# Fitting a helical minibinder to a Caulobacter DUF6894 protein

How can a small binder cover greasy side chains while accommodating the charges scattered around them? This site on a DUF6894 domain-containing protein from Caulobacter poses that problem, with aromatic and aliphatic residues bordered by acids and arginines. All structures and binding outcomes here are computed, and none comes from an experiment.

The target sequence is: MPRFHFEAQGSERFPDPEGVELRNLTAARREAARLAAALVRDYPEVFAEPRSWRMCILDDDGNTLEAQPFDALDLKPNANDD

The 75-residue starting binder is: SIEDRVENIVKMLKEGKPKEAYYDLSIILFRYERSGNKDLAIELLKELIEALKDVESENAKNMRRDAKKKLKDLQ

In silico complex, binder last:
């Protein structure tokens, strides 16, 4: 499975050097949305302004495949994810 | 290992990198919970709370407080 890295970018850059293997980019988009939601929920003193932060999805070569503001990510509950 | 991850978080706090330490903690916990390893998330938090007891900084006190709160939510 391809490996994706999730880097938070805003006033700073927070890399994800380990990454995680996911089936495809669609899965990576869902992971990015869930991670962004968890960060805002659990660590609001760092991520208090979600519009100021982007979740970036990178491949193993360091190429940015996609970057979305935290507030533009689909954070709705997904019944398939339970 | 959990011990290695806790040591790295504490190291980042001692280096004056609290936001990086919070991000690292967040992504580790997120992955444990998503993989169904809630017991590992609980163990990580318990080890972190103990390790931060001896770190004399406002950032360590803050993270220890936040870790205790997260642990309570998971239990």
């Amino acid at each position: 499975m391809p490996r994706f890295h999730f880097e938070a970018q805003g006033s700073e850059r927070f890399p994800d050097p380990e990454g995680v293997e996911l089936r495809n980019l669609t899965a990576a988009r869902r992971e990015a949305a869930r991670l962004a939601a968890a960060l805002v929920r659990d660590y609001p003193e760092v991520f208090a302004e979600p519009r100021s932060w982007r979740m970036c999805i990178l491949d193993d070569d360091g190429n940015t495949l996609e970057a979305q503001p935290f507030d533009a990510l689909d954070l709705k509950p997904n019944a398939n994810d339970d | 290992s959990i011990e290695d991850r806790v040591e790295n978080i504490v190291k980042m706090l001692k280096e004056g990198k609290p936001k990086e330490a919070y991000y690292d903690l967040s992504i580790i916990l997120f992955r444990y919970e998503r993989s169904g390893n809630k017991d590992l998330a609980i163990e990580l938090l318990k080890e972190l709370i103990e390790a931060l007891k001896d770190v004399e900084s406002e950032n360590a006190k803050n993270m220890r407080r936040d870790a205790k709160k997260k642990l309570k939510d998971l239990q």

Each step makes substitutions in the binder and compares the result with the parent sequence, meaning the best design up to that point.

## The face of helix 2

Could Y22S/F30Y weaken the interaction? Yes, it likely does. Ser22 still meets target Tyr43, though with a much smaller side chain. Tyr30 keeps the old ring's contacts with target Glu31, Arg34 and Leu35 and adds a hydrogen bond to Glu31. Which substitution costs more is unresolved.

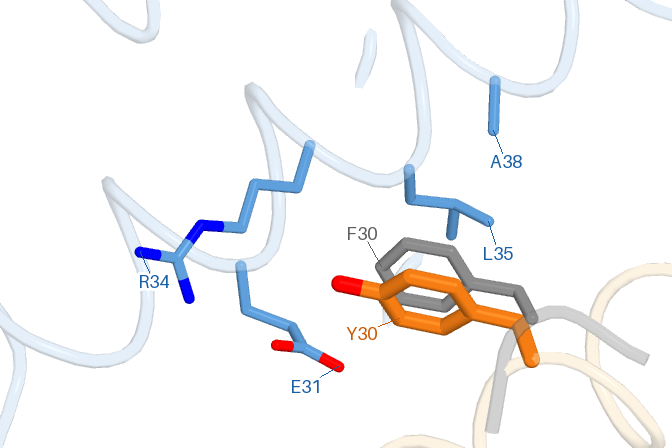
F30Y beside target Glu31, Arg34, Leu35 and Ala38, with the old side chain gray, the new one orange and target residues blue. Throughout, dashed lines are the polar contacts of just the one model drawn; only those that persist from model to model count as bonds in the text.

Does I27A/L29I make the binder stick better? No, predicted binding is worse. Ile27 rests against target Asp16 and Leu35, whereas alanine only grazes Leu35. Position 29 loses its faint touch on target Tyr43, and binder Arg31 leaves target Gly19. Thinner packing is a plausible cause.

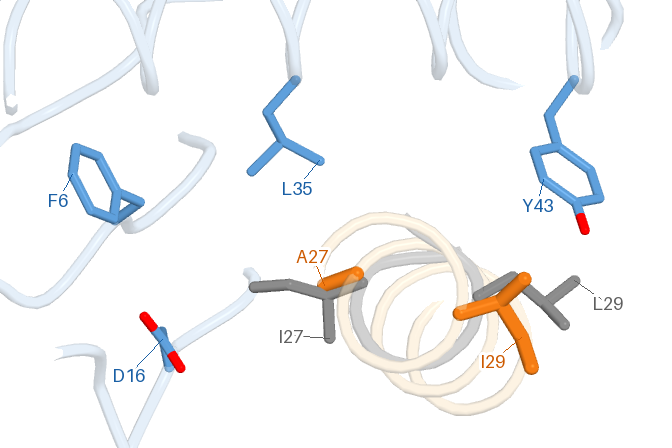
I27A/L29I with target Phe6, Asp16, Leu35 and Tyr43.

Does the S26D/K70E variant hold on as well as before? No, it is predicted to hold far less well, with no reliable placement on the target. In the parent sequence, Ser26 lies against target Tyr43 and Lys70 brushes target Asp42. Adding acids near that aspartate may create repulsion.

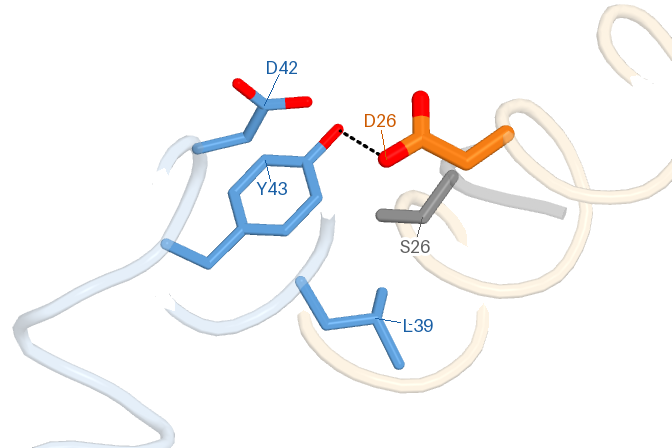
S26D near target Leu39, Asp42 and Tyr43.

Were the binder to carry Y23L/F30M, how would it fare? Likely far worse, and its docking becomes uncertain. Tyr23 normally hydrogen-bonds to the backbone of target Phe6 while nestling against Ala8, Phe14 and Leu39. Leucine cannot make that bond, but the ring at position 30 goes too, so the blame cannot be divided.

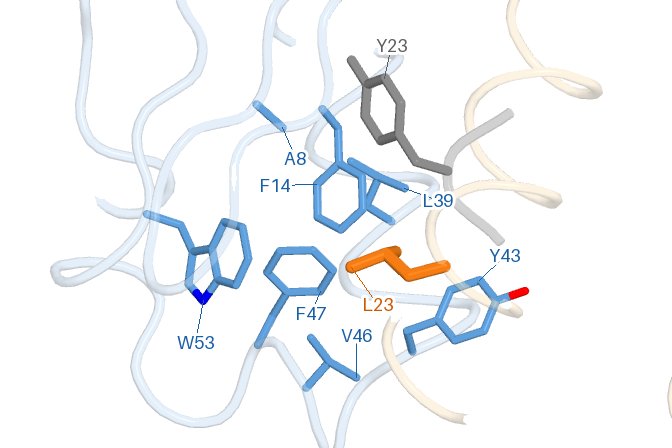
Y23L among target Ala8, Phe14, Leu39 and Phe47.

What should Y23S/R34K do to binding strength? Probably weaken it greatly, again leaving no trustworthy bound arrangement. Lysine keeps the charge that binder Arg34 uses to pair with target Glu31, while serine gives up the whole ring of Tyr23. Chemistry makes the latter more suspect, though this step does not isolate it.

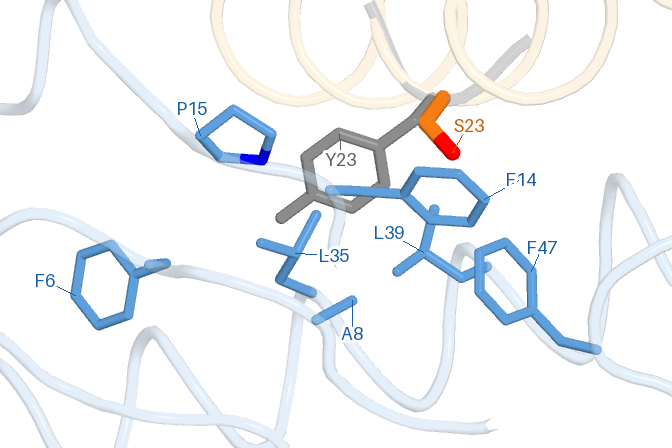
Y23S laid onto the earlier design's pose, with target Phe6, Ala8, Phe14 and Leu39.

Could K19R/R31F weaken the interaction? Yes, a large loss is predicted, and the binder finds no dependable position. Lys19 pairs with target Glu12, a role arginine could in principle fill. Arg31 pairs with target Asp16 and lies over Gly19 and Val20, and phenylalanine cannot replace that salt bridge.

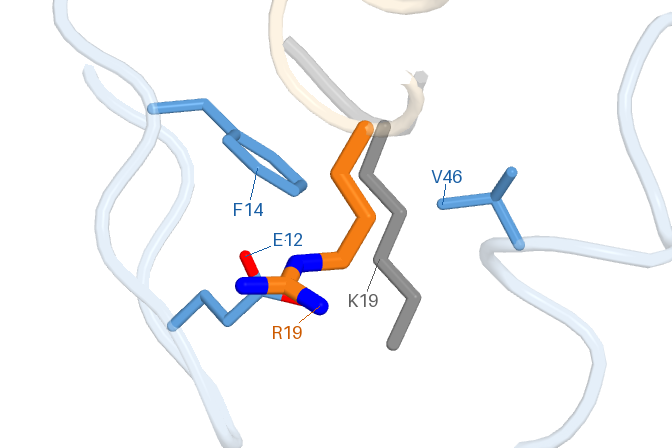
K19R laid onto the earlier design's pose, with target Glu12, Phe14 and Val46.

## Around target Tyr43

Does K19N/Y22K make the binder stick better? Yes, predicted binding improves greatly. Asn19 trades the salt bridge with target Glu12 for a hydrogen bond and stays against Phe14 and Val46. Lys22 keeps the contact with target Tyr43, which binder Ser26 largely loses. A positive charge may suit this acidic rim, though the contacts hardly explain so large a gain. Both substitutions enter the parent sequence.

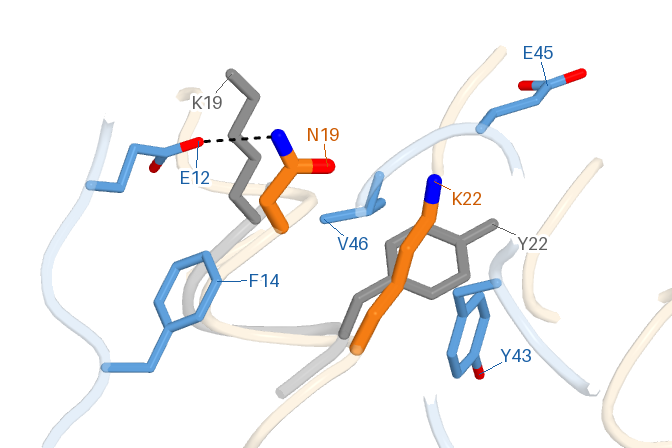
K19N/Y22K with target Glu12, Phe14, Tyr43, Glu45 and Val46.

Does the K70F variant hold on as well as before? Yes, and it is predicted to hold better. Lys70, on helix 4, has no lasting contact in this parent sequence, whereas phenylalanine settles against target Asp42 and Tyr43. Binder Asp66 also gains packing and a hydrogen bond with Tyr43, so the ring seems to bring helix 4 into the interface. K70F is kept.

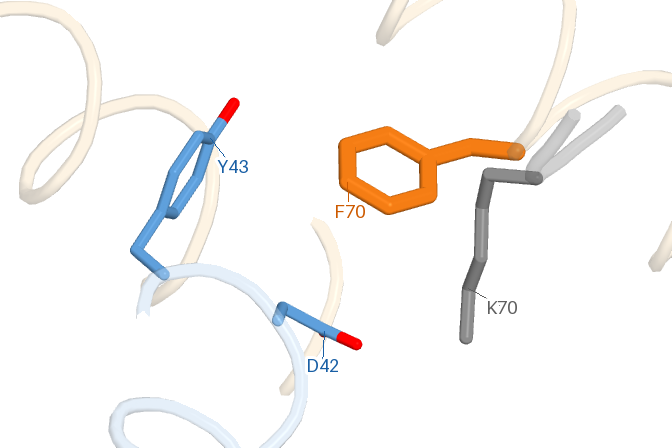
K70F beside target Asp42 and Tyr43.

Were the binder to carry S26G/K68E, how would it fare? Likely better. Position 26 only skims target Leu39 and Tyr43 before and after, and position 68 stays out of contact. Elsewhere, binder Phe30 reaches target Ala38 and binder Glu33 pairs with target Arg41, although binder Asp66 nears the like charge of target Glu45. The benefit appears indirect, and both substitutions carry forward.

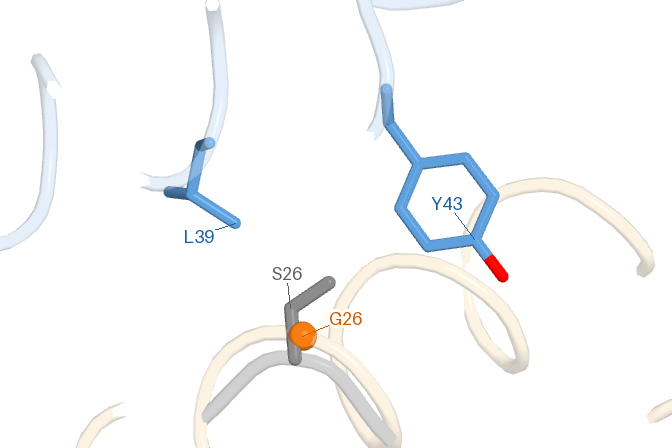
S26G near target Leu39 and Tyr43.

What should D66H do to binding strength? Probably weaken it sharply. Histidine still lies against target Tyr43 and removes the like-charge encounter with Glu45. However, the hydrogen bond to Tyr43 disappears, as does binder Glu33's bridge to target Arg41. Those interactions apparently matter more than the repulsion.

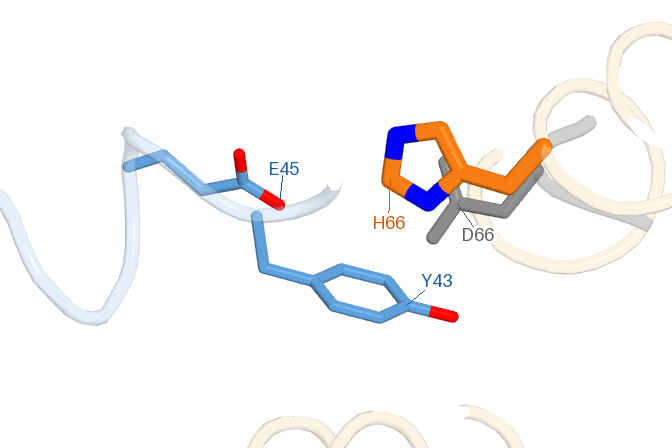
D66H with target Tyr43 and Glu45.

## Around target Glu31 and Arg34

Could F30H weaken the interaction? That is unlikely, as predicted binding stays similar. Histidine remains against target Arg34, Leu35 and Ala38 and exchanges packing with Glu31 for a hydrogen bond. A polar ring seems adequate for this partly charged patch, but the parent sequence keeps Phe30.

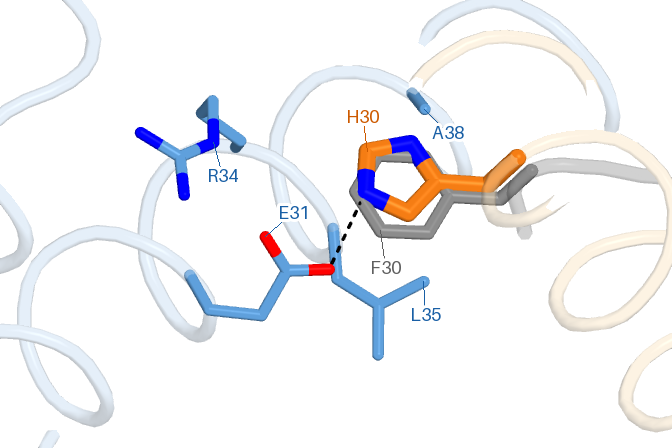
F30H with target Glu31, Arg34, Leu35 and Ala38.

Does R34F make the binder stick better? No, predicted binding worsens. Phenylalanine still leans on the target's own Arg34 and spares it a positive neighbour, but loses the salt bridge to target Glu31. The bridge seems worth the crowding of like charges.

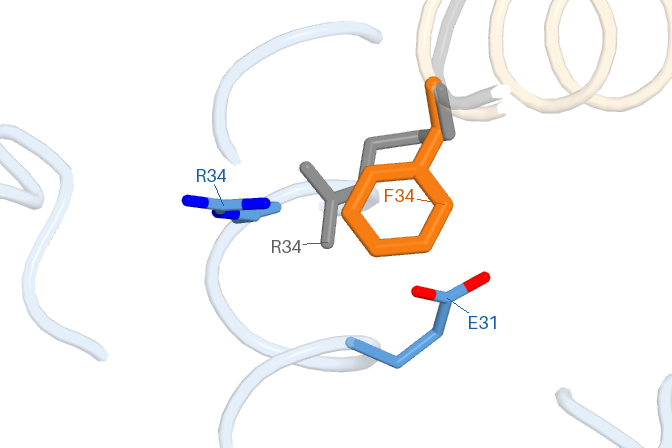
R34F beside target Glu31 and Arg34.

Does the R34F/D66H variant hold on as well as the parent sequence? No, its predicted grip is far weaker. The bridge to target Glu31 and the hydrogen bond to target Tyr43 both vanish, and binder Phe30 leaves target Ala38. This agrees with each substitution's result alone.

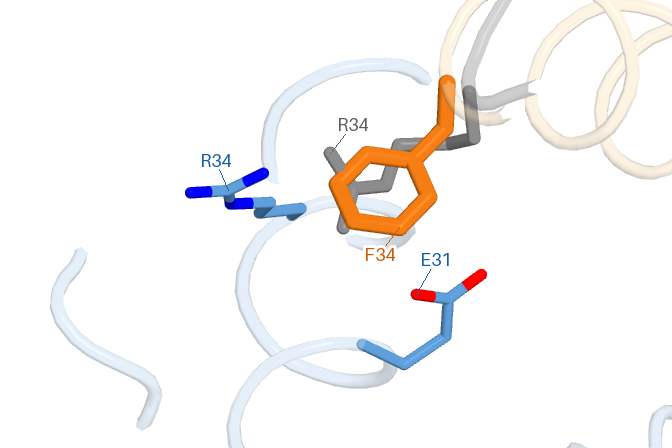
R34F, from the paired variant, with target Glu31 and Arg34.

Were the binder to carry F30H/D66H, how would it fare? Likely worse. His30 hydrogen-bonds to target Glu31 but misses Ala38, while His66 loses the bond to target Tyr43 and binder Glu33 parts from target Arg41. The single variants point to D66H, though the contacts do not show why the loss is milder here.

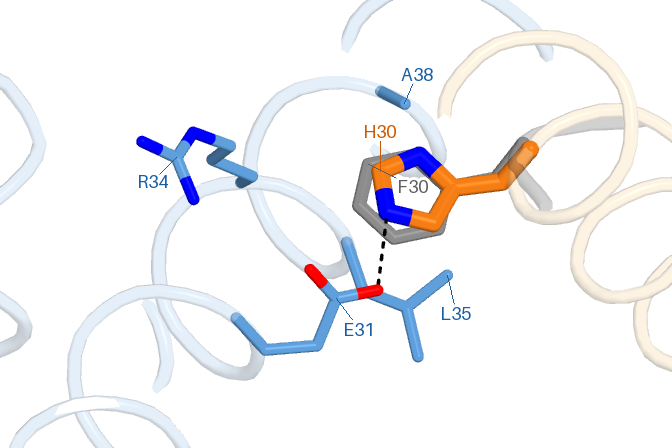
F30H, from the paired variant, with target Glu31, Arg34, Leu35 and Ala38.

## Across the target's loops and helix

What should N19K/I27V do to binding strength? Probably very little. Lys19 restores the salt bridge to target Glu12 but loses Val46, and Val27 keeps target Leu35 but loses Asp16. Binder Tyr23 gains a hydrogen bond to the backbone of target Ala8, while binder Glu20 approaches the like-charged Glu12. These changes may cancel, and the parent sequence stands.

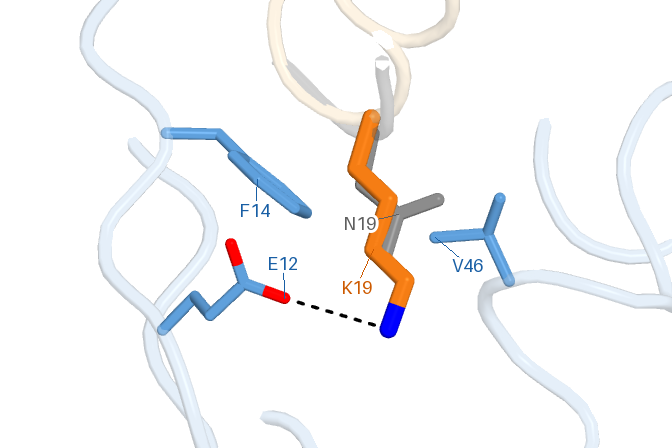
N19K with target Glu12, Phe14 and Val46.

Could F30N/F70N weaken the interaction? Yes, probably by a wide margin. Asn30 hydrogen-bonds to target Glu31, but of the ring's packing partners it retains only Leu35. Asn70 scarcely reaches target Asp42 and Tyr43. Binder Glu33 and Asp66 lose their polar links too, suggesting that small amides cannot replace both rings.

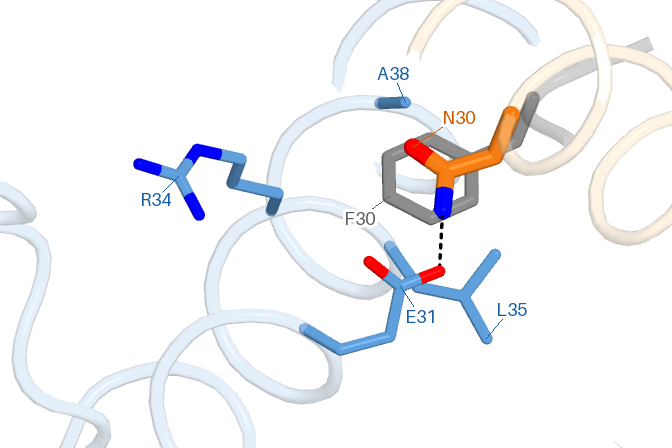
F30N with target Glu31, Arg34, Leu35 and Ala38.

Does D24N make the binder stick better? No, predicted binding stays roughly where it is. Asp24 makes no persistent contact, and asparagine merely brushes target Pro15 and Pro17. The charge here seems to matter little, and Asp24 stays.

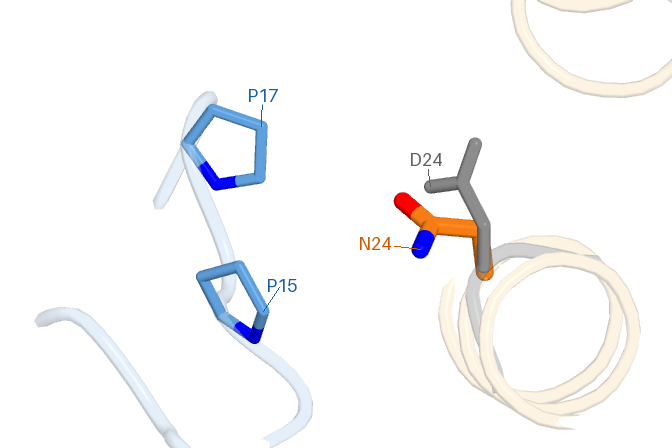
D24N near target Pro15 and Pro17.

Does the Y23Q variant hold on as well as before? No, it is predicted to hold far less well, and the binder shifts. Glutamine keeps target Phe14 and bonds to the backbone of Arg13, abandoning Phe6, Ala8, Leu39 and Phe47. Binder Asn19 loses its contacts. Binder Ile27 now meets target Phe14 and binder Arg31 pairs with target Glu18, but these fail to compensate. Tyrosine appears to fix the helix in place.

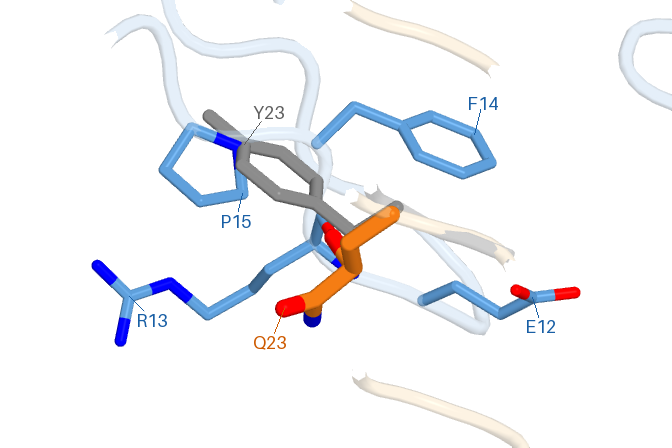
Y23Q with the old binder laid onto the new pose, showing target Glu12, Arg13, Phe14 and Pro15.

Were the binder to carry R5K/F30D, how would it fare? Likely worse. Lys5, on helix 1, preserves the bridge to target Glu18. Asp30 pairs with target Arg34 but sits near the like-charged Glu31 and retains packing only with Leu35. Binder Tyr23 gains a backbone bond to target Ala8, while binder Glu33 and Arg34 leave target Arg41 and Arg34, respectively. The contacts suggest position 30 is responsible, without proving it.

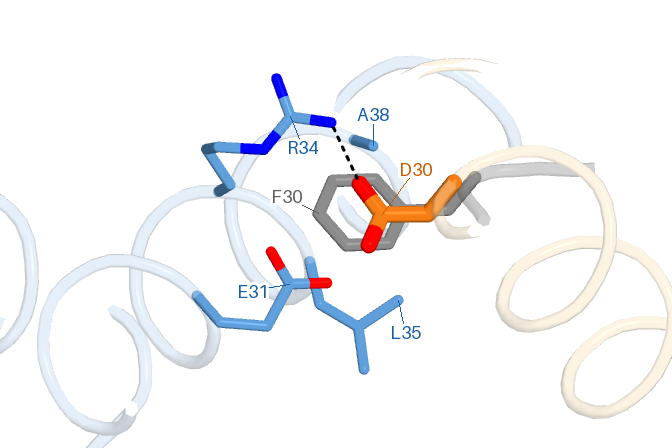
F30D with target Glu31, Arg34, Leu35 and Ala38.

## What this target wants

The best design carries K19N/Y22K/S26G/K68E/K70F. It is predicted to bind far better than the start, through a confidently modelled interface in which binder Lys22 also pairs with target Glu45.

Its sequence is: SIEDRVENIVKMLKEGKPNEAKYDLGIILFRYERSGNKDLAIELLKELIEALKDVESENAKNMRRDAEKFLKDLQ

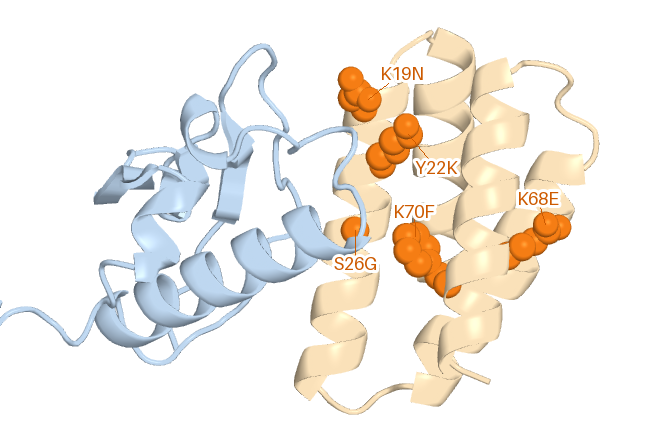
The final complex, with the target pale blue, the binder pale orange and side chains that differ from the start as orange spheres.

The predictions favor tyrosine at binder position 23, whose ring fits among target Ala8, Phe14, Leu39 and Phe47 while its hydroxyl can reach the backbone. They favor a ring at 30, either phenylalanine or histidine, and a branched hydrophobic residue at 27, both against target Leu35. Around target Tyr43, they favor Phe70 and the hydrogen-bonding Asp66, along with the pairs Asn19/Lys22 and Gly26/Glu68, whose members are never tested singly.

At the edges, the favored design matches charges: binder Arg5, Arg31, Glu33 and Arg34 meet target Glu18, Asp16, Arg41 and Glu31, respectively. The predictions argue against replacing Tyr23, against small polar residues in place of the rings and, less directly, against acids at 26 and 70 together. They also discourage relieving a like-charge encounter at 34 or 66 when that sacrifices a salt bridge or hydrogen bond.